Q: The target is the quinol monooxygenase YgiN from Fodinibius: MKNSDLVIMTTAEAKPGKQKTVQQALRDVAKAARSQSGCIEYNVFRSAENPAVTVNFERWGSKEERDTFLASEDVKKFASAVSDGFVESPQPVSYEILEEA

The starting design is a 93-residue minibinder: SLIELVEKILGDYDKIKEKFPGIKSEEVVEQISAMLKYYLDYSKKSVSKWTDKEIKDLVDDTVWNLEEKNVPYDKEAVAEVVQYVYDKLVENE

In silico complex, binder last:
């Protein structure tokens, strides 16, 4: 677990009627990510209070490795499967670990 | 408010279970309540203008949430409770 790891968190909200479509697609793309070079962790969490809301937690060895995954056919399949099913386009946000490594 | 009415109606589990015997647990009722409240917060229009498709979508989202939590449910009973609460919301809008 290194401070140089790329940490990304992305909050998403499924439109009414789209929870199954979006959340199945999120599960599938997370599984695809975990088999990619440089993917250390990729988890999808659903809000206990509002099940329409999810958070992706990603950890990568480098930005380049994540960029390679983002250009992959698995991500294109994900984008097609979710279509316009999110309330707003999810925005990935970079994070740094506060604790010493 | 309509959110408070949802909470009042669905907060009486004994009455809901008596009226809708297909409701198997409080957790089913809790998920119905969560989705009704989400749809009320999301919607920009009067609840009386919700379409049949939107009500079906609410039931489908609720069922998906129950399935992902492995909570037993009867979909027809879920739809009956949703319709019952919806009708009350329309009356009190």
């Amino acid at each position: 677990m290194k401070n140089s790891d790329l940490v990304i968190m992305t909050t998403a909200e499924a439109k009414p009627g789209k929870q199954k479509t979006v959340q199945q697609a999120l599960r599938d793309v997370a599984k695809a990510a975990r088999s990619q070079s440089g993917c250390i962790e990729y988890n999808v969490f659903r809000s206990a209070e509002n099940p329409a809301v999810t958070v992706n937690f990603e950890r990568w060895g480098s930005k380049e490795e994540r960029d390679t995954f983002l250009a992959s056919e698995d991500v294109k399949k994900f984008a097609s499967a979710v279509s316009d099913g999110f309330v707003e386009s999810p925005q990935p946000v970079s994070y740094e670990i506060l604790e010493e490594a | 408010s309509l959110i408070e009415l949802v909470e009042k109606i669905l907060g009486d589990y004994d009455k809901i279970k008596e009226k809708f015997p297909g409701i198997k647990s409080e957790e089913v009722v809790e998920q119905i309540s969560a989705m009704l409240k989400y749809y009320l917060d999301y919607s920009k229009k009067s609840v009386s203008k919700w379409t049949d498709k939107e009500i079906k979508d609410l039931v489908d989202d609720t069922v998906w949430n129950l399935e992902e939590k492995n909570v037993p449910y009867d979909k027809e009973a879920v739809a009956e409770v949703v319709q019952y609460v919806y009708d009350k919301l329309v009356e009190n809008e």

Where does it sit?

A: It covers the target's loop from K15 to K18, the following helix from Q19 to R27, strand residue R46, and loop residues E49 to A52 and V87. The binder meets them with its third and fourth helices. All structures and outcomes here are computed, not measured, with each effect drawn from comparing predicted interfaces.

Q: What is your best estimate of how the binder substitutions Q31->N + Y38->F affect binding?

A: They weaken it, by this estimate. On helix 3, the binder's Y38 hydrogen-bonds to target E13 and the backbone of A14. Phenylalanine keeps much of the packing but lacks the hydroxyl for those bonds. Binder position 31 also loses a faint contact with target P51, and binder N65 its hydrogen bond to target Q19, so the blame may be shared.

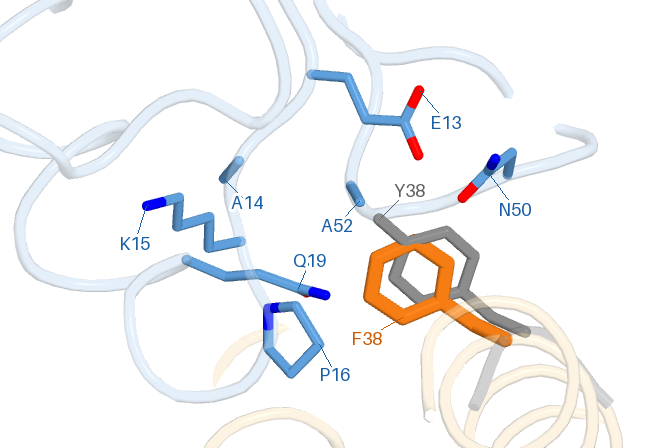
Y38->F near target E13, A14 and P16, with the old side chain gray, the new one orange and target residues blue. Only one of the repeated predictions is pictured each time, with dashes for its possible hydrogen bonds; the description keeps to bonds found in a majority of the models.

Q: Should Y38->H + E68->Q go into affinity maturation?

A: No; the pair is predicted to undermine binding. The binder's E68 forms a salt bridge with target R27, which neutral glutamine cannot do, and histidine may not reach the tyrosine's partners. Both explanations are inferences, since this mutant cannot be placed reliably on the target.

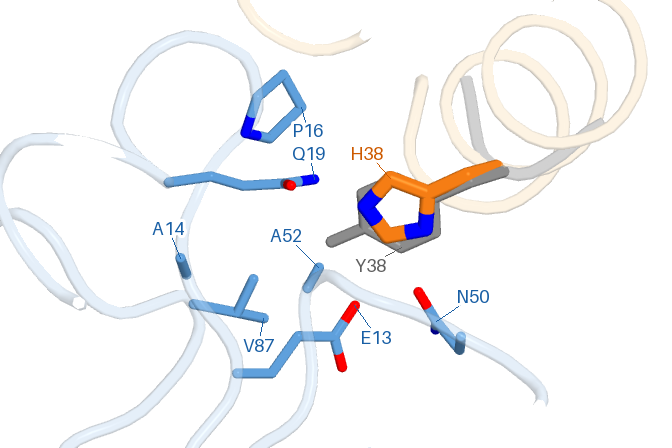
Y38->H beside target E13, A14, P16 and A52.

Q: True or false: D57->E + D61->S + E68->D would cost the binder some binding.

A: True; the predicted loss is large. On helix 4, binder D57 and D61 rest against target G17, with D61 hydrogen-bonding to its backbone. The mutant's position is uncertain, but shorter side chains at 61 and 68 may fall short of that backbone and of target R27.

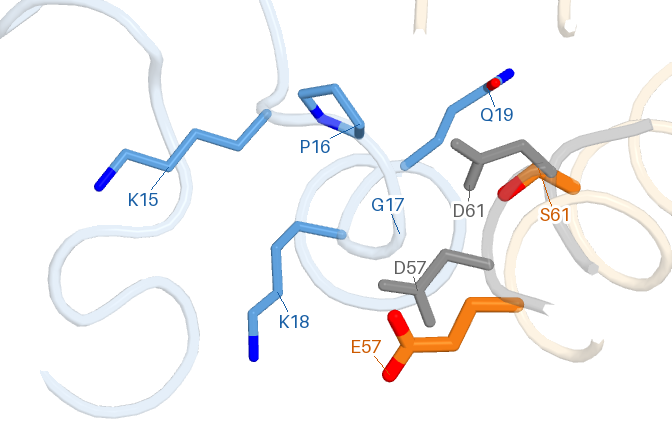
D61->S and D57->E beside target P16, G17 and Q19.

Q: Would you estimate that W64->E strengthens, weakens or preserves binding?

A: It weakens it greatly, by this estimate. The binder's W64 lies across target Q19, K20, Q23 and Q24 and hydrogen-bonds to Q23. With glutamate, no dependable arrangement emerges. A small, charged side chain probably cannot replace a broad ring against this helix.

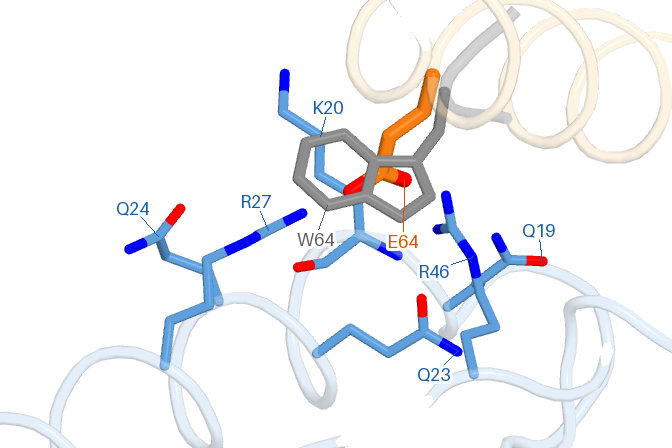
W64->E against target Q19, K20, Q23 and Q24.

Q: Does D61->N + N65->S belong in a maturation round?

A: No; it is expected to undermine binding severely. The binder's N65 hydrogen-bonds to target Q19 and touches P51, next to where binder D61 holds the target backbone. Shortening one and neutralizing the other could disrupt this polar cluster, though the modelled complex is too uncertain to show how.

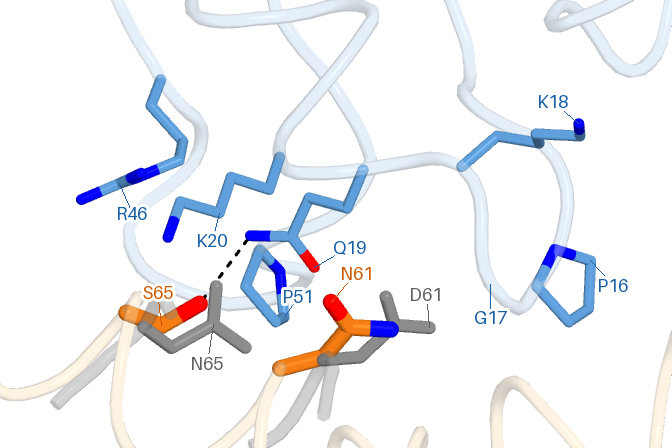
D61->N and N65->S near target G17, Q19 and P51.

Q: True or false: M35->N + Y38->V + K69->R would sacrifice some binding.

A: False; it gains predicted binding and replaces the starting design as the best design so far. Binder position 35 trades packing against target P51 for a hydrogen bond to Q19. The binder's V38 gives up the tyrosine's contacts and, along with A34, settles against target P51. Position 69 only grazes target R46 either way. The new hydrogen bond may help, but this mutant cannot separate the three substitutions.

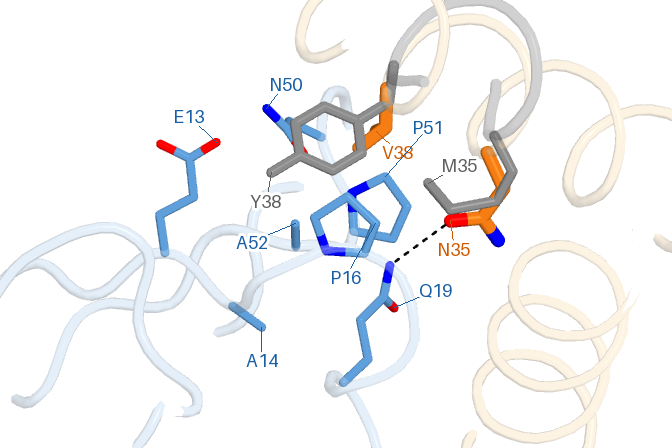
Y38->V and M35->N near target E13, Q19 and P51.

Q: What is your estimate for the binder substitution E18->K?

A: Predicted binding is about the same, so it is not kept. This position on helix 2 makes no lasting contact with the target with either charge.

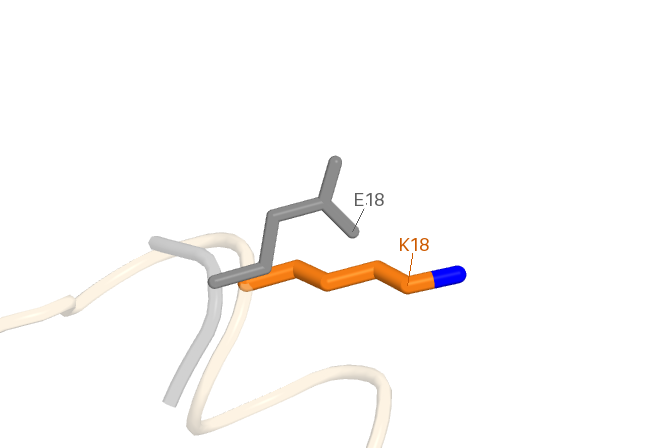
E18->K on the binder, with no target residue near enough to draw.

Q: Should N35->L + D57->T + N65->S be carried into maturation?

A: No; modelled binding falls. Binder N35 and N65 both lose their hydrogen bonds to target Q19, leucine leans on target P51 instead, and threonine only brushes target G17. Binder R69 gains a bond to the backbone of target S47 but sits near the like-charged R46. The looser hold on Q19 is a plausible cause.

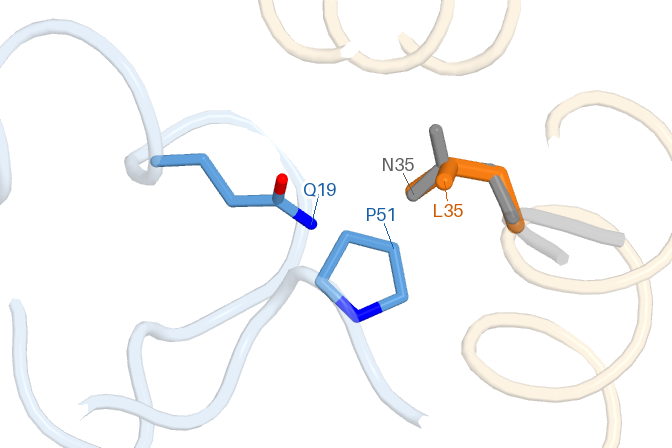
N35->L beside target Q19 and P51.

Q: True or false: N35->Q + D61->P would reduce binding.

A: True, and sharply in the prediction, which finds no trustworthy placement. In the best design so far, binder D61 hydrogen-bonds to the backbone of both target G17 and Q19. Proline cannot make those bonds and may distort helix 4, while the longer glutamine at 35 may fit target Q19 less well.

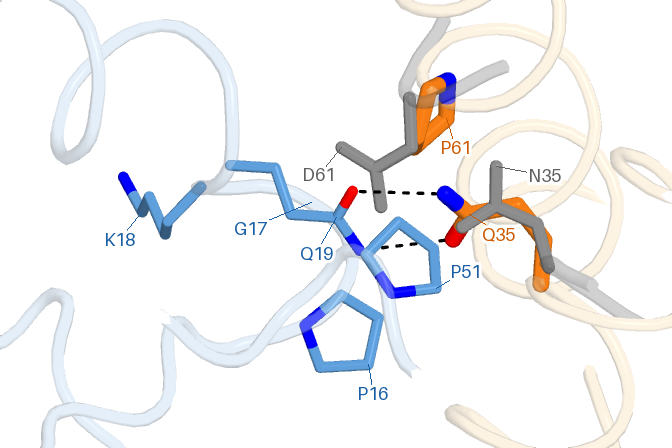
D61->P and N35->Q near target G17, Q19 and P51.

Q: Does L36->F + I55->L strengthen, weaken or preserve binding, as best you can estimate?

A: It strengthens it, by this estimate, and both substitutions are carried forward. Neither binder position holds a steady contact with the target before or after, so the contacts do not explain the gain. Altered packing within the binder is one possibility.

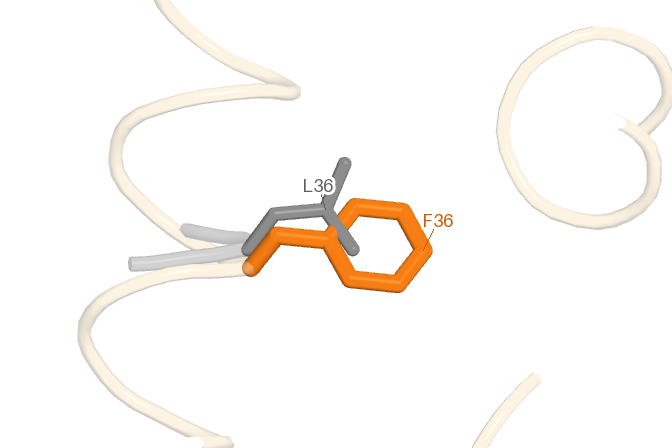
L36->F on the binder, with no target residue in drawing range.

Q: Would you include Q31->V + V71->I in affinity maturation?

A: It is optional; computed binding is essentially unaffected, and the best design so far stays as it is. Binder position 31 loses its glancing contact with target P51, and loop position 71 engages nothing on the target. Binder N65 also loses its bond to target Q19, suggesting that this bond alone is dispensable here.

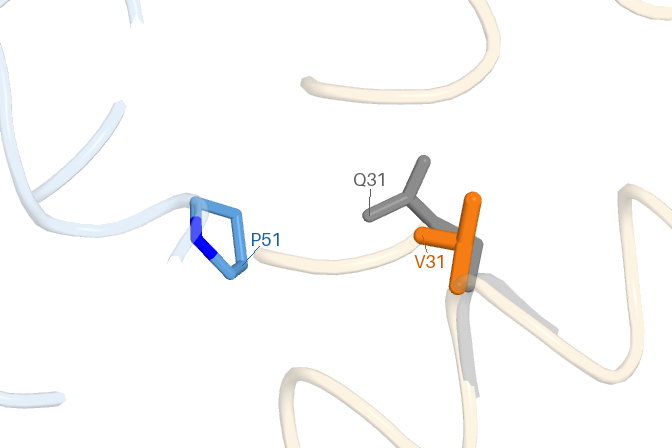
Q31->V near target P51.

Q: True or false: V38->I + D61->S + N65->W would give up some binding.

A: True; much of the predicted binding is lost, and the mutant has no convincing bound position. Serine probably cannot reproduce the bonds from binder D61 to the target backbone, and tryptophan may crowd the space where binder N65 meets target Q19. The effect of isoleucine beside target P51 cannot be separated out.

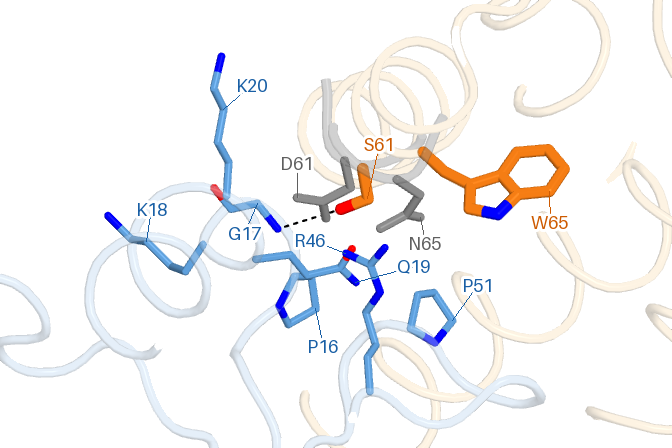
D61->S and N65->W near target G17, Q19, R46 and P51.

Q: How do you estimate N35->M + W64->F + R69->K changes binding?

A: It weakens it greatly, by this estimate. Phenylalanine covers the same target residues as binder W64 but lacks the ring nitrogen that bonds to target Q23. Binder positions 35, 61 and 65 all lose their hydrogen bonds to target Q19, and a new bond from binder N65 to target R46 apparently does not compensate.

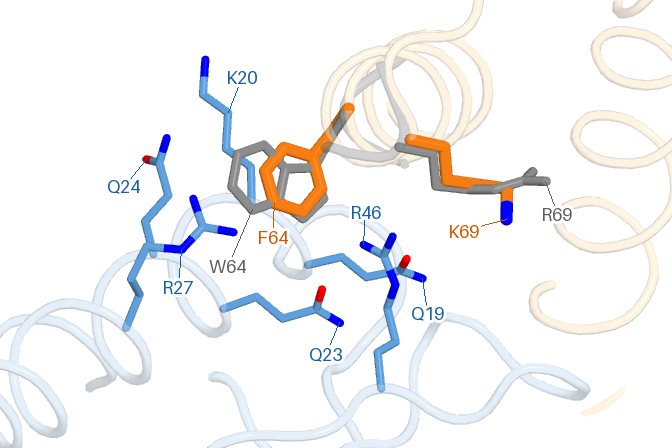
W64->F and R69->K near target Q19, Q23, Q24 and R46.

Q: Should N35->M + R69->K alone go into maturation?

A: No; it is predicted to undermine binding, though less than the previous mutant. The same bonds to target Q19 disappear, with methionine simply resting against Q19 and P51. Because the two mutants differ only by W64->F, the comparison favors tryptophan, perhaps for its larger surface and its bond to target Q23.

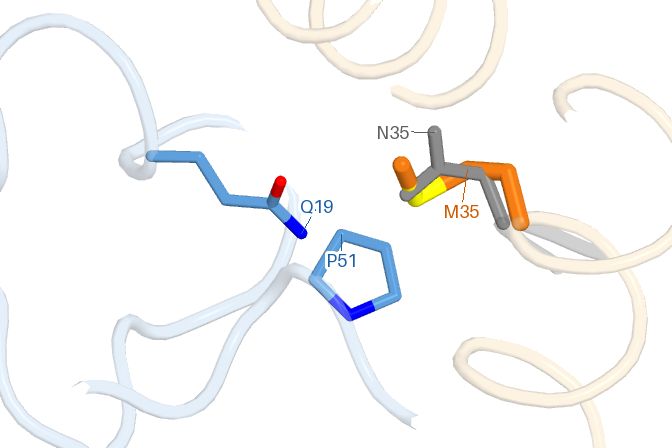
N35->M beside target Q19 and P51.

Q: True or false: D61->Q + N65->Y would cost some binding.

A: True; the computed loss is large. Binder D61 and N65 are short polar residues fitted around target G17 and Q19. Larger replacements may not suit such close quarters, although the mutant's own contacts cannot be established.

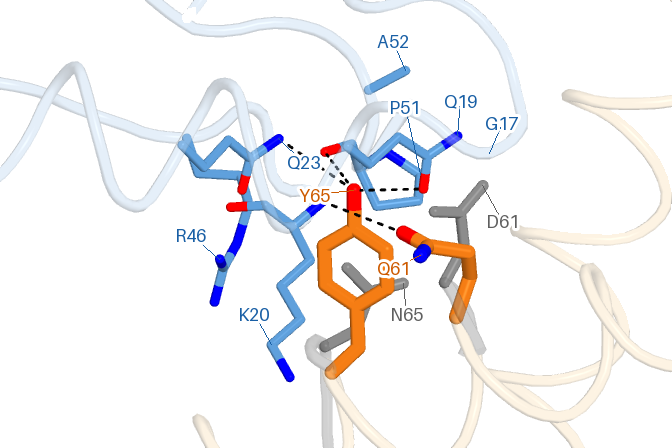
N65->Y and D61->Q near target G17, Q19, R46 and P51.

Q: What is your best estimate for V38->Y?

A: It preserves binding, by this estimate, so valine stays. Tyrosine exchanges valine's contact with target P51 for its original bonds to target E13 and A14 and packing around P16, N50 and A52. More contacts need not mean a better design. This also suggests that the earlier gain from M35->N + Y38->V + K69->R owes little to valine.

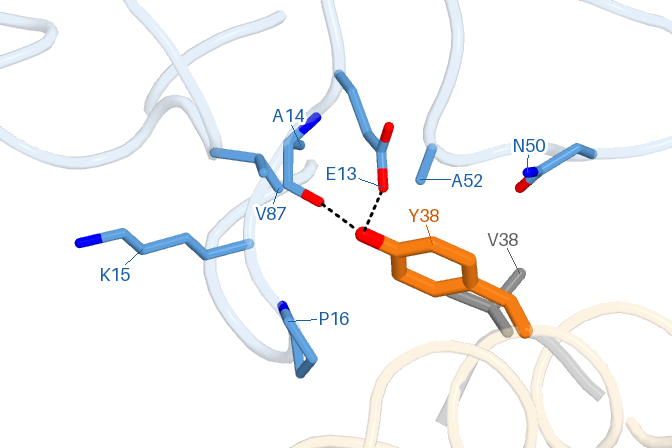
V38->Y beside target E13, A14, P16, N50 and A52.

Q: Should S43->F go into the maturation round?

A: Yes; it is predicted to boost binding, and it is kept. Serine in this binder loop has no stable target contact, whereas phenylalanine lies against target P16, as binder Y39 and Y42 do. Aromatic rings pair well with proline, which probably explains the gain.

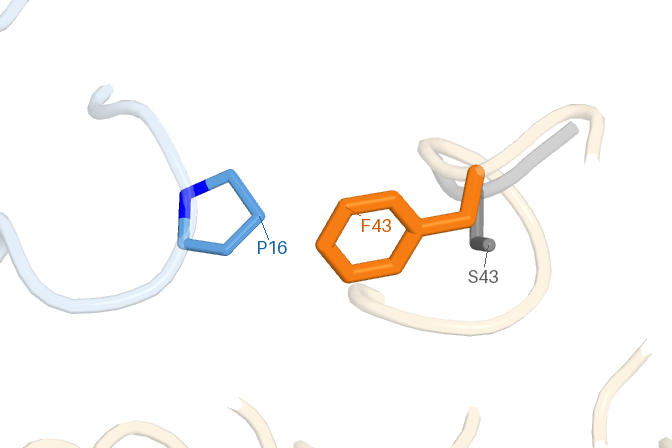
S43->F beside target P16.

Q: Which design comes out best overall?

A: The one carrying M35->N + L36->F + Y38->V + S43->F + I55->L + K69->R. Its interface is confidently modelled, and its predicted binding is far better than that of the starting design. Its sequence is: SLIELVEKILGDYDKIKEKFPGIKSEEVVEQISANFKVYLDYFKKSVSKWTDKELKDLVDDTVWNLEERNVPYDKEAVAEVVQYVYDKLVENE

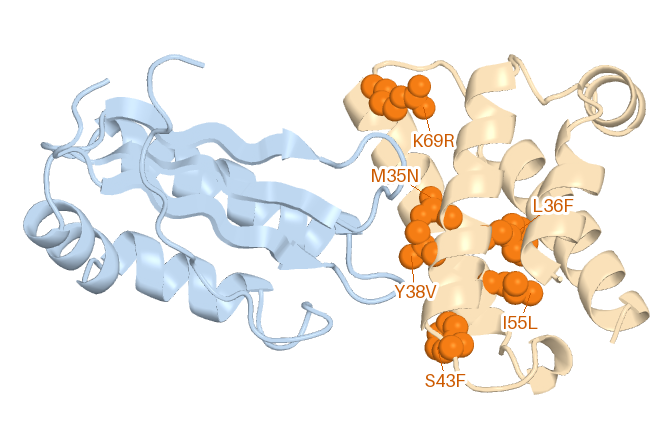
The whole final complex, with the target pale blue, the binder pale orange and side chains that differ from the start as orange spheres.

Q: What does this target want from a binder?

A: The predictions favor a polar center flanked by aromatic rings. In the center, short hydrogen-bonding side chains on the binder, N35, D61 and N65, surround target Q19, with D61 also holding the backbone of target G17. On one side, binder Y39, Y42 and F43 gather around target P16. On the other, binder W64 covers the target helix and bonds to Q23, while binder E68 pairs with target R27. Binder A34 and V38 supply small nonpolar surfaces for target P51, though tyrosine serves about as well at 38.

The predictions disfavor replacing the binder's W64, even with phenylalanine. They also disfavor changing D61 or E68, putting a hydrophobic residue at 35, and making 65 smaller or bulkier, although those warnings all come from mutants with several substitutions at once.